Q: The target is a DUF3349 domain-containing protein from Pseudomonadaceae.

Target sequence: MTTPAELHESLLDTFNMLNKAYPDGINERDYFPILALLYEFFSDRNLANLISNITKKDPDLVLNDIYASVSTKKPSDTEIQSIKTHLNKYDFSSICTDD

Starting minibinder: SKEERKERLLAVLREVLEEAEKENGGKPLSAEGMYQAFREYLEKRSEEELKALAEKYGQSSIKSFKIFFFNVVDDFIDELEAENQ

Predicted starting complex, target first:
């Protein structure tokens, strides 16, 4: 369920960034690294809803994937850094980390 | 831990909401009203205070702290709505 009025600025900016970076959808290679990277900035529920809206996957399934991304399917630091470098081309640092 | 930082911030949000409700004549705020109260709480903070809050909540920047803050706000409002069921 989409709640646009309750989606705050950072979630909307992140949603738009991901759509620009992955116009045909998030591929299987990058999915878990994206989850692991974004986990540090967003609540579990908000991240699950955000990724659900992009992938059209059930939010509860995405939530399970989020937990896996920081545990049993945790990507290497190199994989996470590669995703961060890619997303910085689409303003990731400006959206999430830079003052 | 992230969960411990969230619980500490939730306690702060409860205090902010109680004060906002007193200013609203003791009446409950709408979800939009609650978000506005929490935005105003942050807007009243100096840059020095925001840097201190970021550090206290394990965030590397004011921006990442504001993201964390509003994510906890979302969870707080969801919890309140669940309690009314």
């Amino acid at each position: 369920m989409t709640t646009p009025a309750e989606l705050h600025e950072s979630l909307l900016d992140t949603f738009n960034m991901l759509n620009k970076a992955y116009p045909d959808g998030i591929n299987e290679r990058d999915y878990f690294p994206i989850l692991a990277l974004l986990y540090e900035f967003f609540s579990d529920r908000n991240l699950a809803n955000l990724i659900s809206n992009i992938t059209k996957k059930d939010p509860d399934l995405v939530l399970n994937d989020i937990y896996a991304s920081v545990s049993t399917k945790k990507p290497s630091d190199t994989e996470i850094q590669s995703i961060k470098t890619h997303l910085n081309k689409y303003d990731f640092s400006s959206i999430c980390t830079d003052d | 831990s992230k969960e411990e930082r969230k619980e500490r911030l939730l306690a702060v949000l409860r205090e902010v909401l109680e004060e906002a409700e007193k200013e609203n004549g003791g009446k409950p705020l709408s979800a939009e009203g609650m978000y506005q109260a929490f935005r105003e709480y942050l807007e009243k903070r100096s840059e020095e205070e925001l840097k201190a809050l970021a550090e206290k909540y394990g965030q590397s920047s004011i921006k990442s702290f504001k993201i964390f803050f509003f994510n906890v706000v979302d969870d707080f409002i969801d919890e309140l709505e669940a309690e009314n069921q």

A: Every structure and binding effect here is a computed estimate, not a measurement.

Q: Does the binder edit S61Y belong under stronger binding, weaker binding or no change?

A: Weaker, by prediction. The binder's loop residue S61 hydrogen-bonds to the backbone of target T97. Tyrosine may be too long to keep that bond, and the variant has no reliable placement.

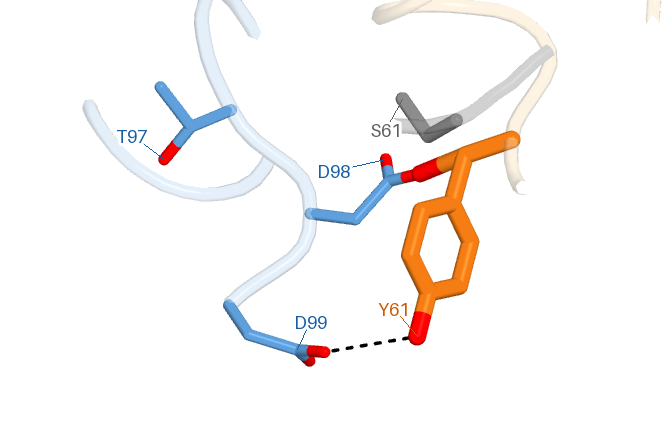
S61Y near target T97, D98 and D99, with the old side chain gray, the new one orange and target residues blue. These views use one predicted model apiece and draw its polar contacts as dashes; a bond that most other predictions lack is treated as absent in the text.

Q: After I67K and N71E, how does the binder compare with its parent, the best design so far?

A: It is predicted to bind worse. In binder helix 4, I67 rests against target S10, F41, F42 and C96, while N71 hydrogen-bonds to target N46 and the backbone of F41 and S43. Lysine plausibly suits that greasy patch poorly, and glutamate cannot donate hydrogen bonds. The pose becomes uncertain, and either edit could be responsible.

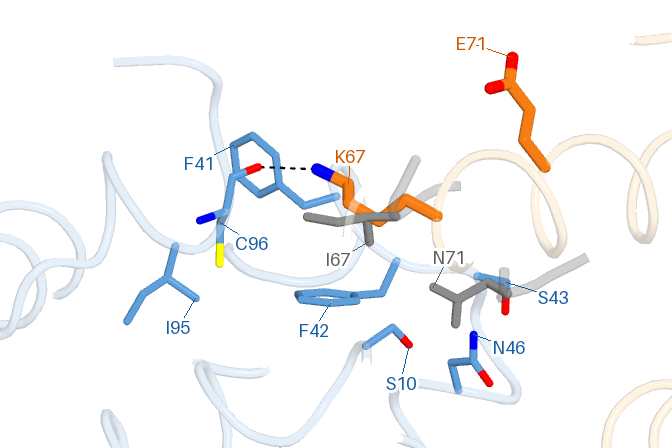
I67K and N71E beside target F41, F42, S43 and N46.

Q: Which way does affinity move with F70D?

A: Sharply downward in the prediction, with no dependable pose. Binder F70, in helix 4, has no consistent target contact, so lost contacts do not explain this. An added negative charge may be unwelcome near this acidic target.

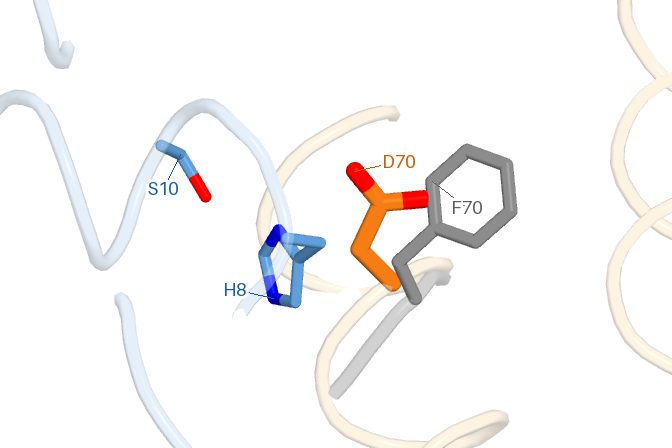
F70D laid onto the parent's pose, near target H8 and S10.

Q: True or false: R45Q strengthens binding.

A: True, predicted binding improves greatly, and this becomes the parent. Neither arginine nor glutamine keeps a target contact from this binder loop position, so the contacts leave the gain unexplained.

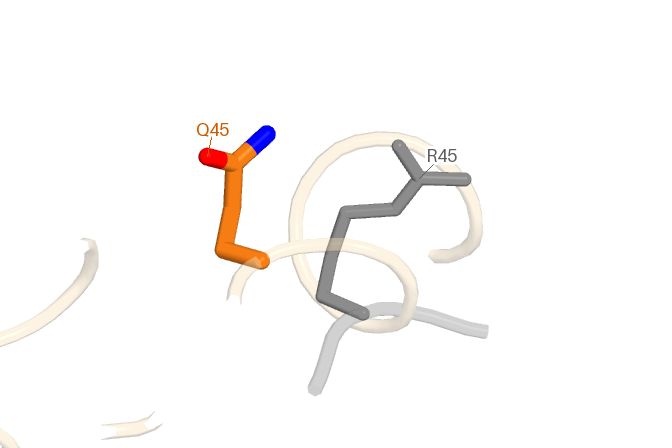
The binder's R45Q, with no target residue close enough to draw.

Q: If we make R39K, do we lose affinity?

A: Yes, predicted affinity falls. R39, in binder helix 2, lies against target E6 and forms a salt bridge with it. Lysine keeps the bridge but loses the packing, perhaps for lack of arginine's broad, flat tip. Binder Y35 also shifts from target T2 to E6, and binder D74 meets target P4.

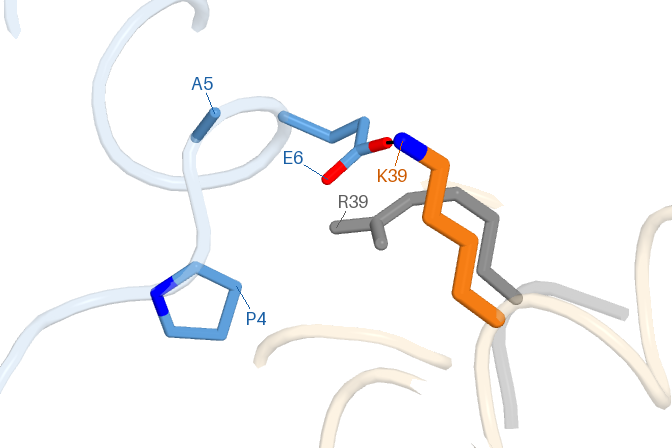
R39K beside target P4, A5 and E6.

Q: And R39P: stronger, weaker or unchanged?

A: Much weaker, as modelled, and the binder's placement is unclear. Proline cannot form the salt bridge to target E6 and probably distorts helix 2 as well.

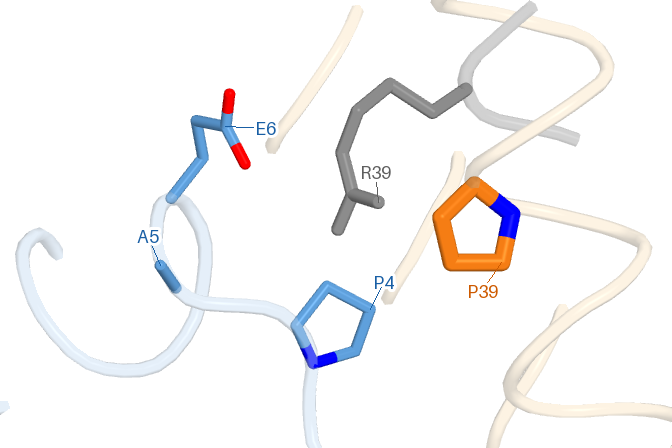
R39P beside target P4, A5 and E6.

Q: With Q59L and F68I together, how does the binder compare with the parent?

A: It is predicted to bind better, and both edits carry forward. Binder loop residue Q59 only grazes target E40, and leucine finds no lasting contact. In helix 4, F68 just brushes target F41, whereas isoleucine nestles against it. Binder I62 also gains packing on target D99, while binder K63 leaves target D98. A closer fit at F41 may help, but this step cannot separate the edits.

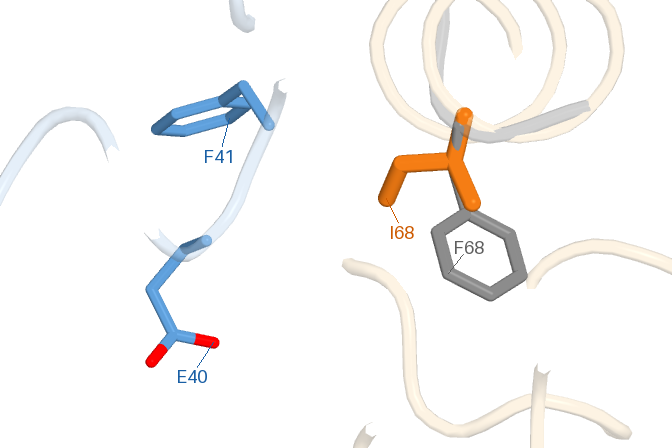
F68I beside target E40 and F41.

Q: Where does E81K take the affinity?

A: Nowhere much, by prediction, so the parent stays. E81, late in binder helix 4, skims target M1, and lysine skims target T2. Such a peripheral position seems to tolerate either charge.

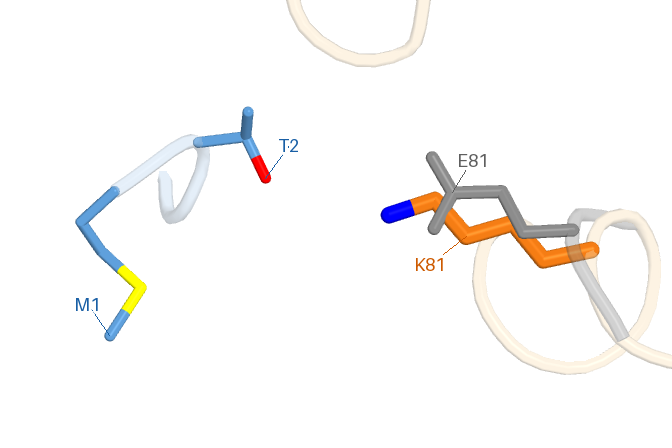
E81K near target M1 and T2.

Q: True or false: K2N with R5E strengthens binding.

A: False; predicted binding gets much weaker, with no trustworthy pose. In binder helix 1, K2 lies against target Y39, hydrogen-bonds to the backbone of Y39 and F42, and forms a salt bridge with target D44. Binder R5 only brushes target E40. Asparagine lacks lysine's reach and charge, and glutamate may repel E40, so both edits could contribute.

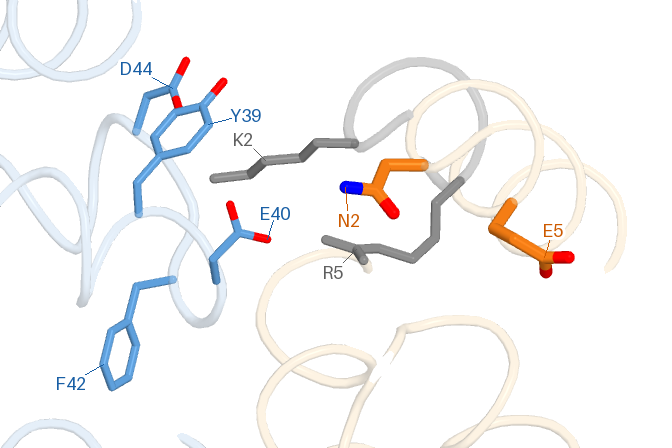
K2N and R5E laid onto the parent's pose, near target Y39, E40, F42 and D44.

Q: Do S61A and I62L cost us affinity?

A: Yes, a great deal in the prediction, and no clear pose emerges. Alanine removes the hydroxyl with which binder S61 can bond to target T97. Binder I62, at the start of helix 4, packs against target D99 and bonds to it through its own backbone. Leucine could keep that bond but might pack differently. Neither edit can be singled out.

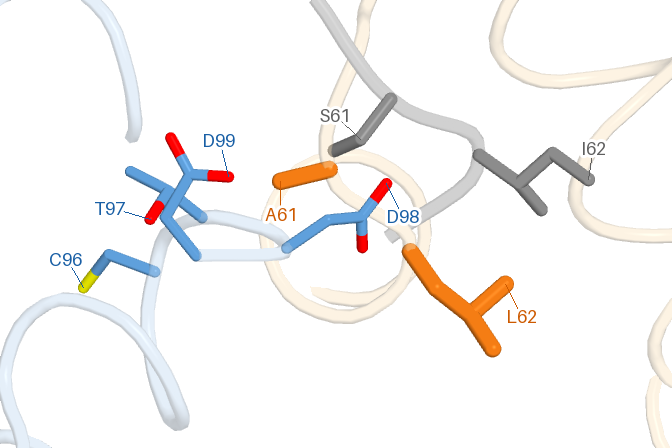
S61A and I62L beside target C96, T97, D98 and D99.

Q: Is D75E a stronger binder, a weaker one or no different?

A: A much weaker one, by prediction. D75, in binder helix 4, forms a salt bridge with the target's R45. Glutamate keeps the charge, yet the pose becomes unreliable, which suggests that side-chain length matters here.

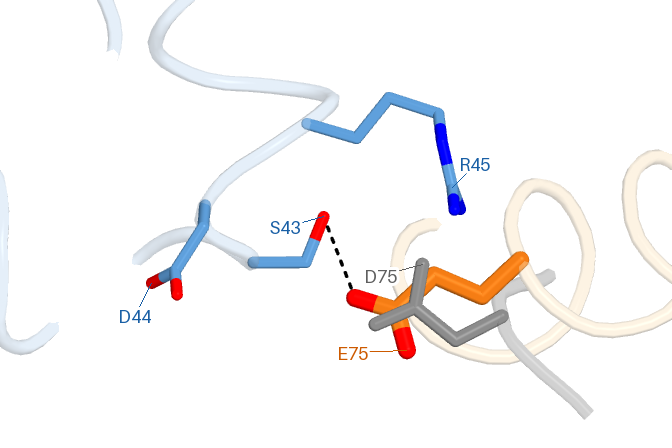
D75E near target S43, D44 and R45.

Q: How does F70K compare with the parent?

A: It is predicted to bind better and becomes the new parent. In the outgoing parent, binder F70 rests on target P4 and E6, whereas lysine only grazes target S10. Binder K63, N71 and D74 gain packing on target D98, N46 and H8, respectively. Binder Y35 loses its packing on target P4, binder R39 its bridge to target E6, and binder I67 its packing on target S10. This rearrangement may help, and so may positive charge, given how aspartate fares here.

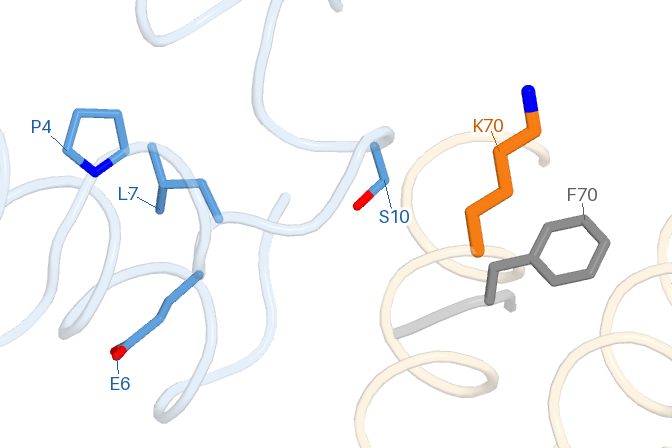
F70K near target P4, E6, L7 and S10.

Q: On this parent, which way does D75E move affinity?

A: Steeply downward again, as computed, without a convincing pose. Binder D75 now hydrogen-bonds to target S43. With either partner, glutamate's extra carbon may put the carboxylate out of position.

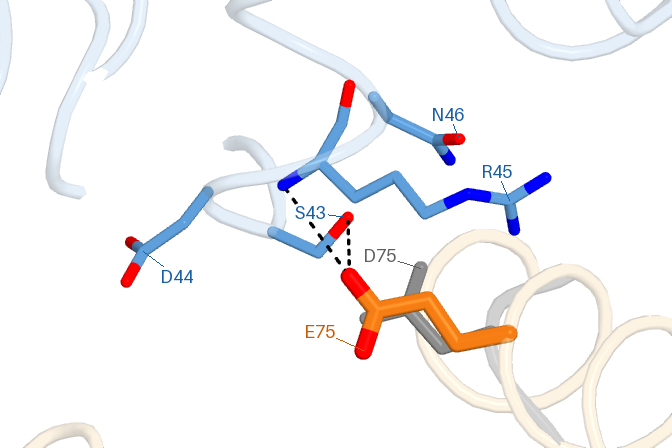
D75E near target S43, D44, R45 and N46.

Q: True or false: D74Y with D75F strengthens binding.

A: False; predicted binding is far weaker, and the placement is uncertain. In binder helix 4, D74 lies against target H8 and hydrogen-bonds to target S10 and N46, while D75 bonds to target S43. Bulky rings probably disrupt this polar network, though each edit's share is unknown.

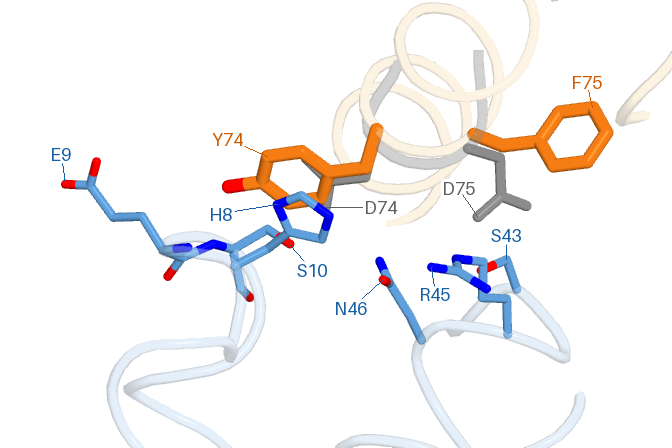
D74Y and D75F laid onto the parent's pose, near target H8, S10, S43 and N46.

Q: If we make S64L, does affinity suffer?

A: Yes, predicted affinity falls steeply. S64, in binder helix 4, sits against target F41 and shares a backbone hydrogen bond with target C96. Leucine touches target F41 and D98, but that bond disappears, as do the contacts of binder S61 and I62 with target T97 and D99. Binder S60 gains a bond to the backbone of target D98, and binder D74 packs on target N46, evidently without compensating. The larger side chain seems to displace the target's tail.

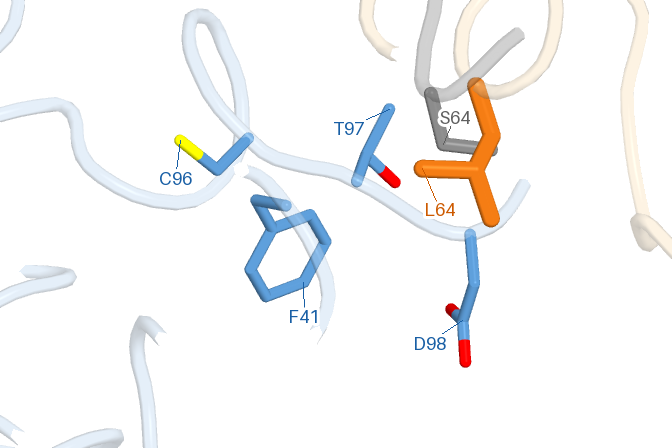
S64L beside target F41, C96, T97 and D98.

Q: Do E32F and K70F together give stronger, weaker or unchanged binding?

A: Much weaker predicted binding, with no settled pose. E32, in binder helix 2, has no regular target contact, and binder K70 only skims target S10, so direct contacts explain little. K70F reverses a favorable edit, and E32F may add an exposed greasy ring, but their separate effects here are unknown.

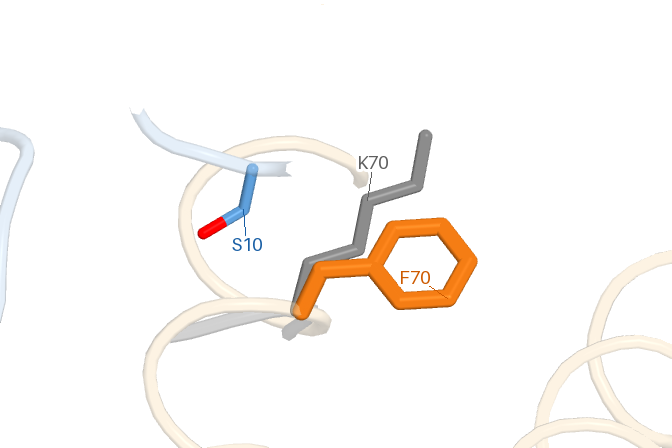
K70F laid onto the parent's pose, near target S10.

Q: Which design is best overall?

A: The one carrying R45Q, Q59L, F68I and F70K. It is predicted to bind far better than the start, and its interface is modelled with confidence.

Final sequence: SKEERKERLLAVLREVLEEAEKENGGKPLSAEGMYQAFREYLEKQSEEELKALAEKYGLSSIKSFKIIFKNVVDDFIDELEAENQ

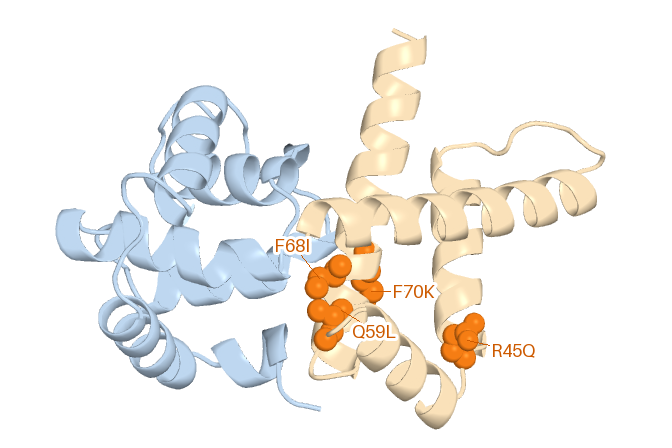
The final complex, with the target pale blue, the binder pale orange and side chains that differ from the start as orange spheres.

Q: What does this target want from a binder?

A: The predictions favor an interface carried mainly by binder helix 4. Isoleucines at binder positions 67 and 68 cover target F41, with I67 also reaching target F42, I95 and C96. Binder S61, I62, K63 and a small S64 hold the target's tail, S94 to D99, largely through backbone hydrogen bonds.

Farther along, they favor short polar side chains. Binder N71, D74 and D75 bond with target S10, S43 and N46, and binder D78 pairs with target R45. From helix 1, binder K2 supplies a long, positive side chain for target D44. Lysine is preferred at binder position 70, and glutamine over arginine at binder position 45, for reasons the contacts do not settle.

The predictions argue against bulk at binder positions 61 and 64, a longer acid at 75, aspartate at 70, and lysine or especially proline in place of R39. On the evidence of paired edits only, they also discourage charges at 67 and 71, rings at 74 and 75, and removing the positive charges at 2 and 5.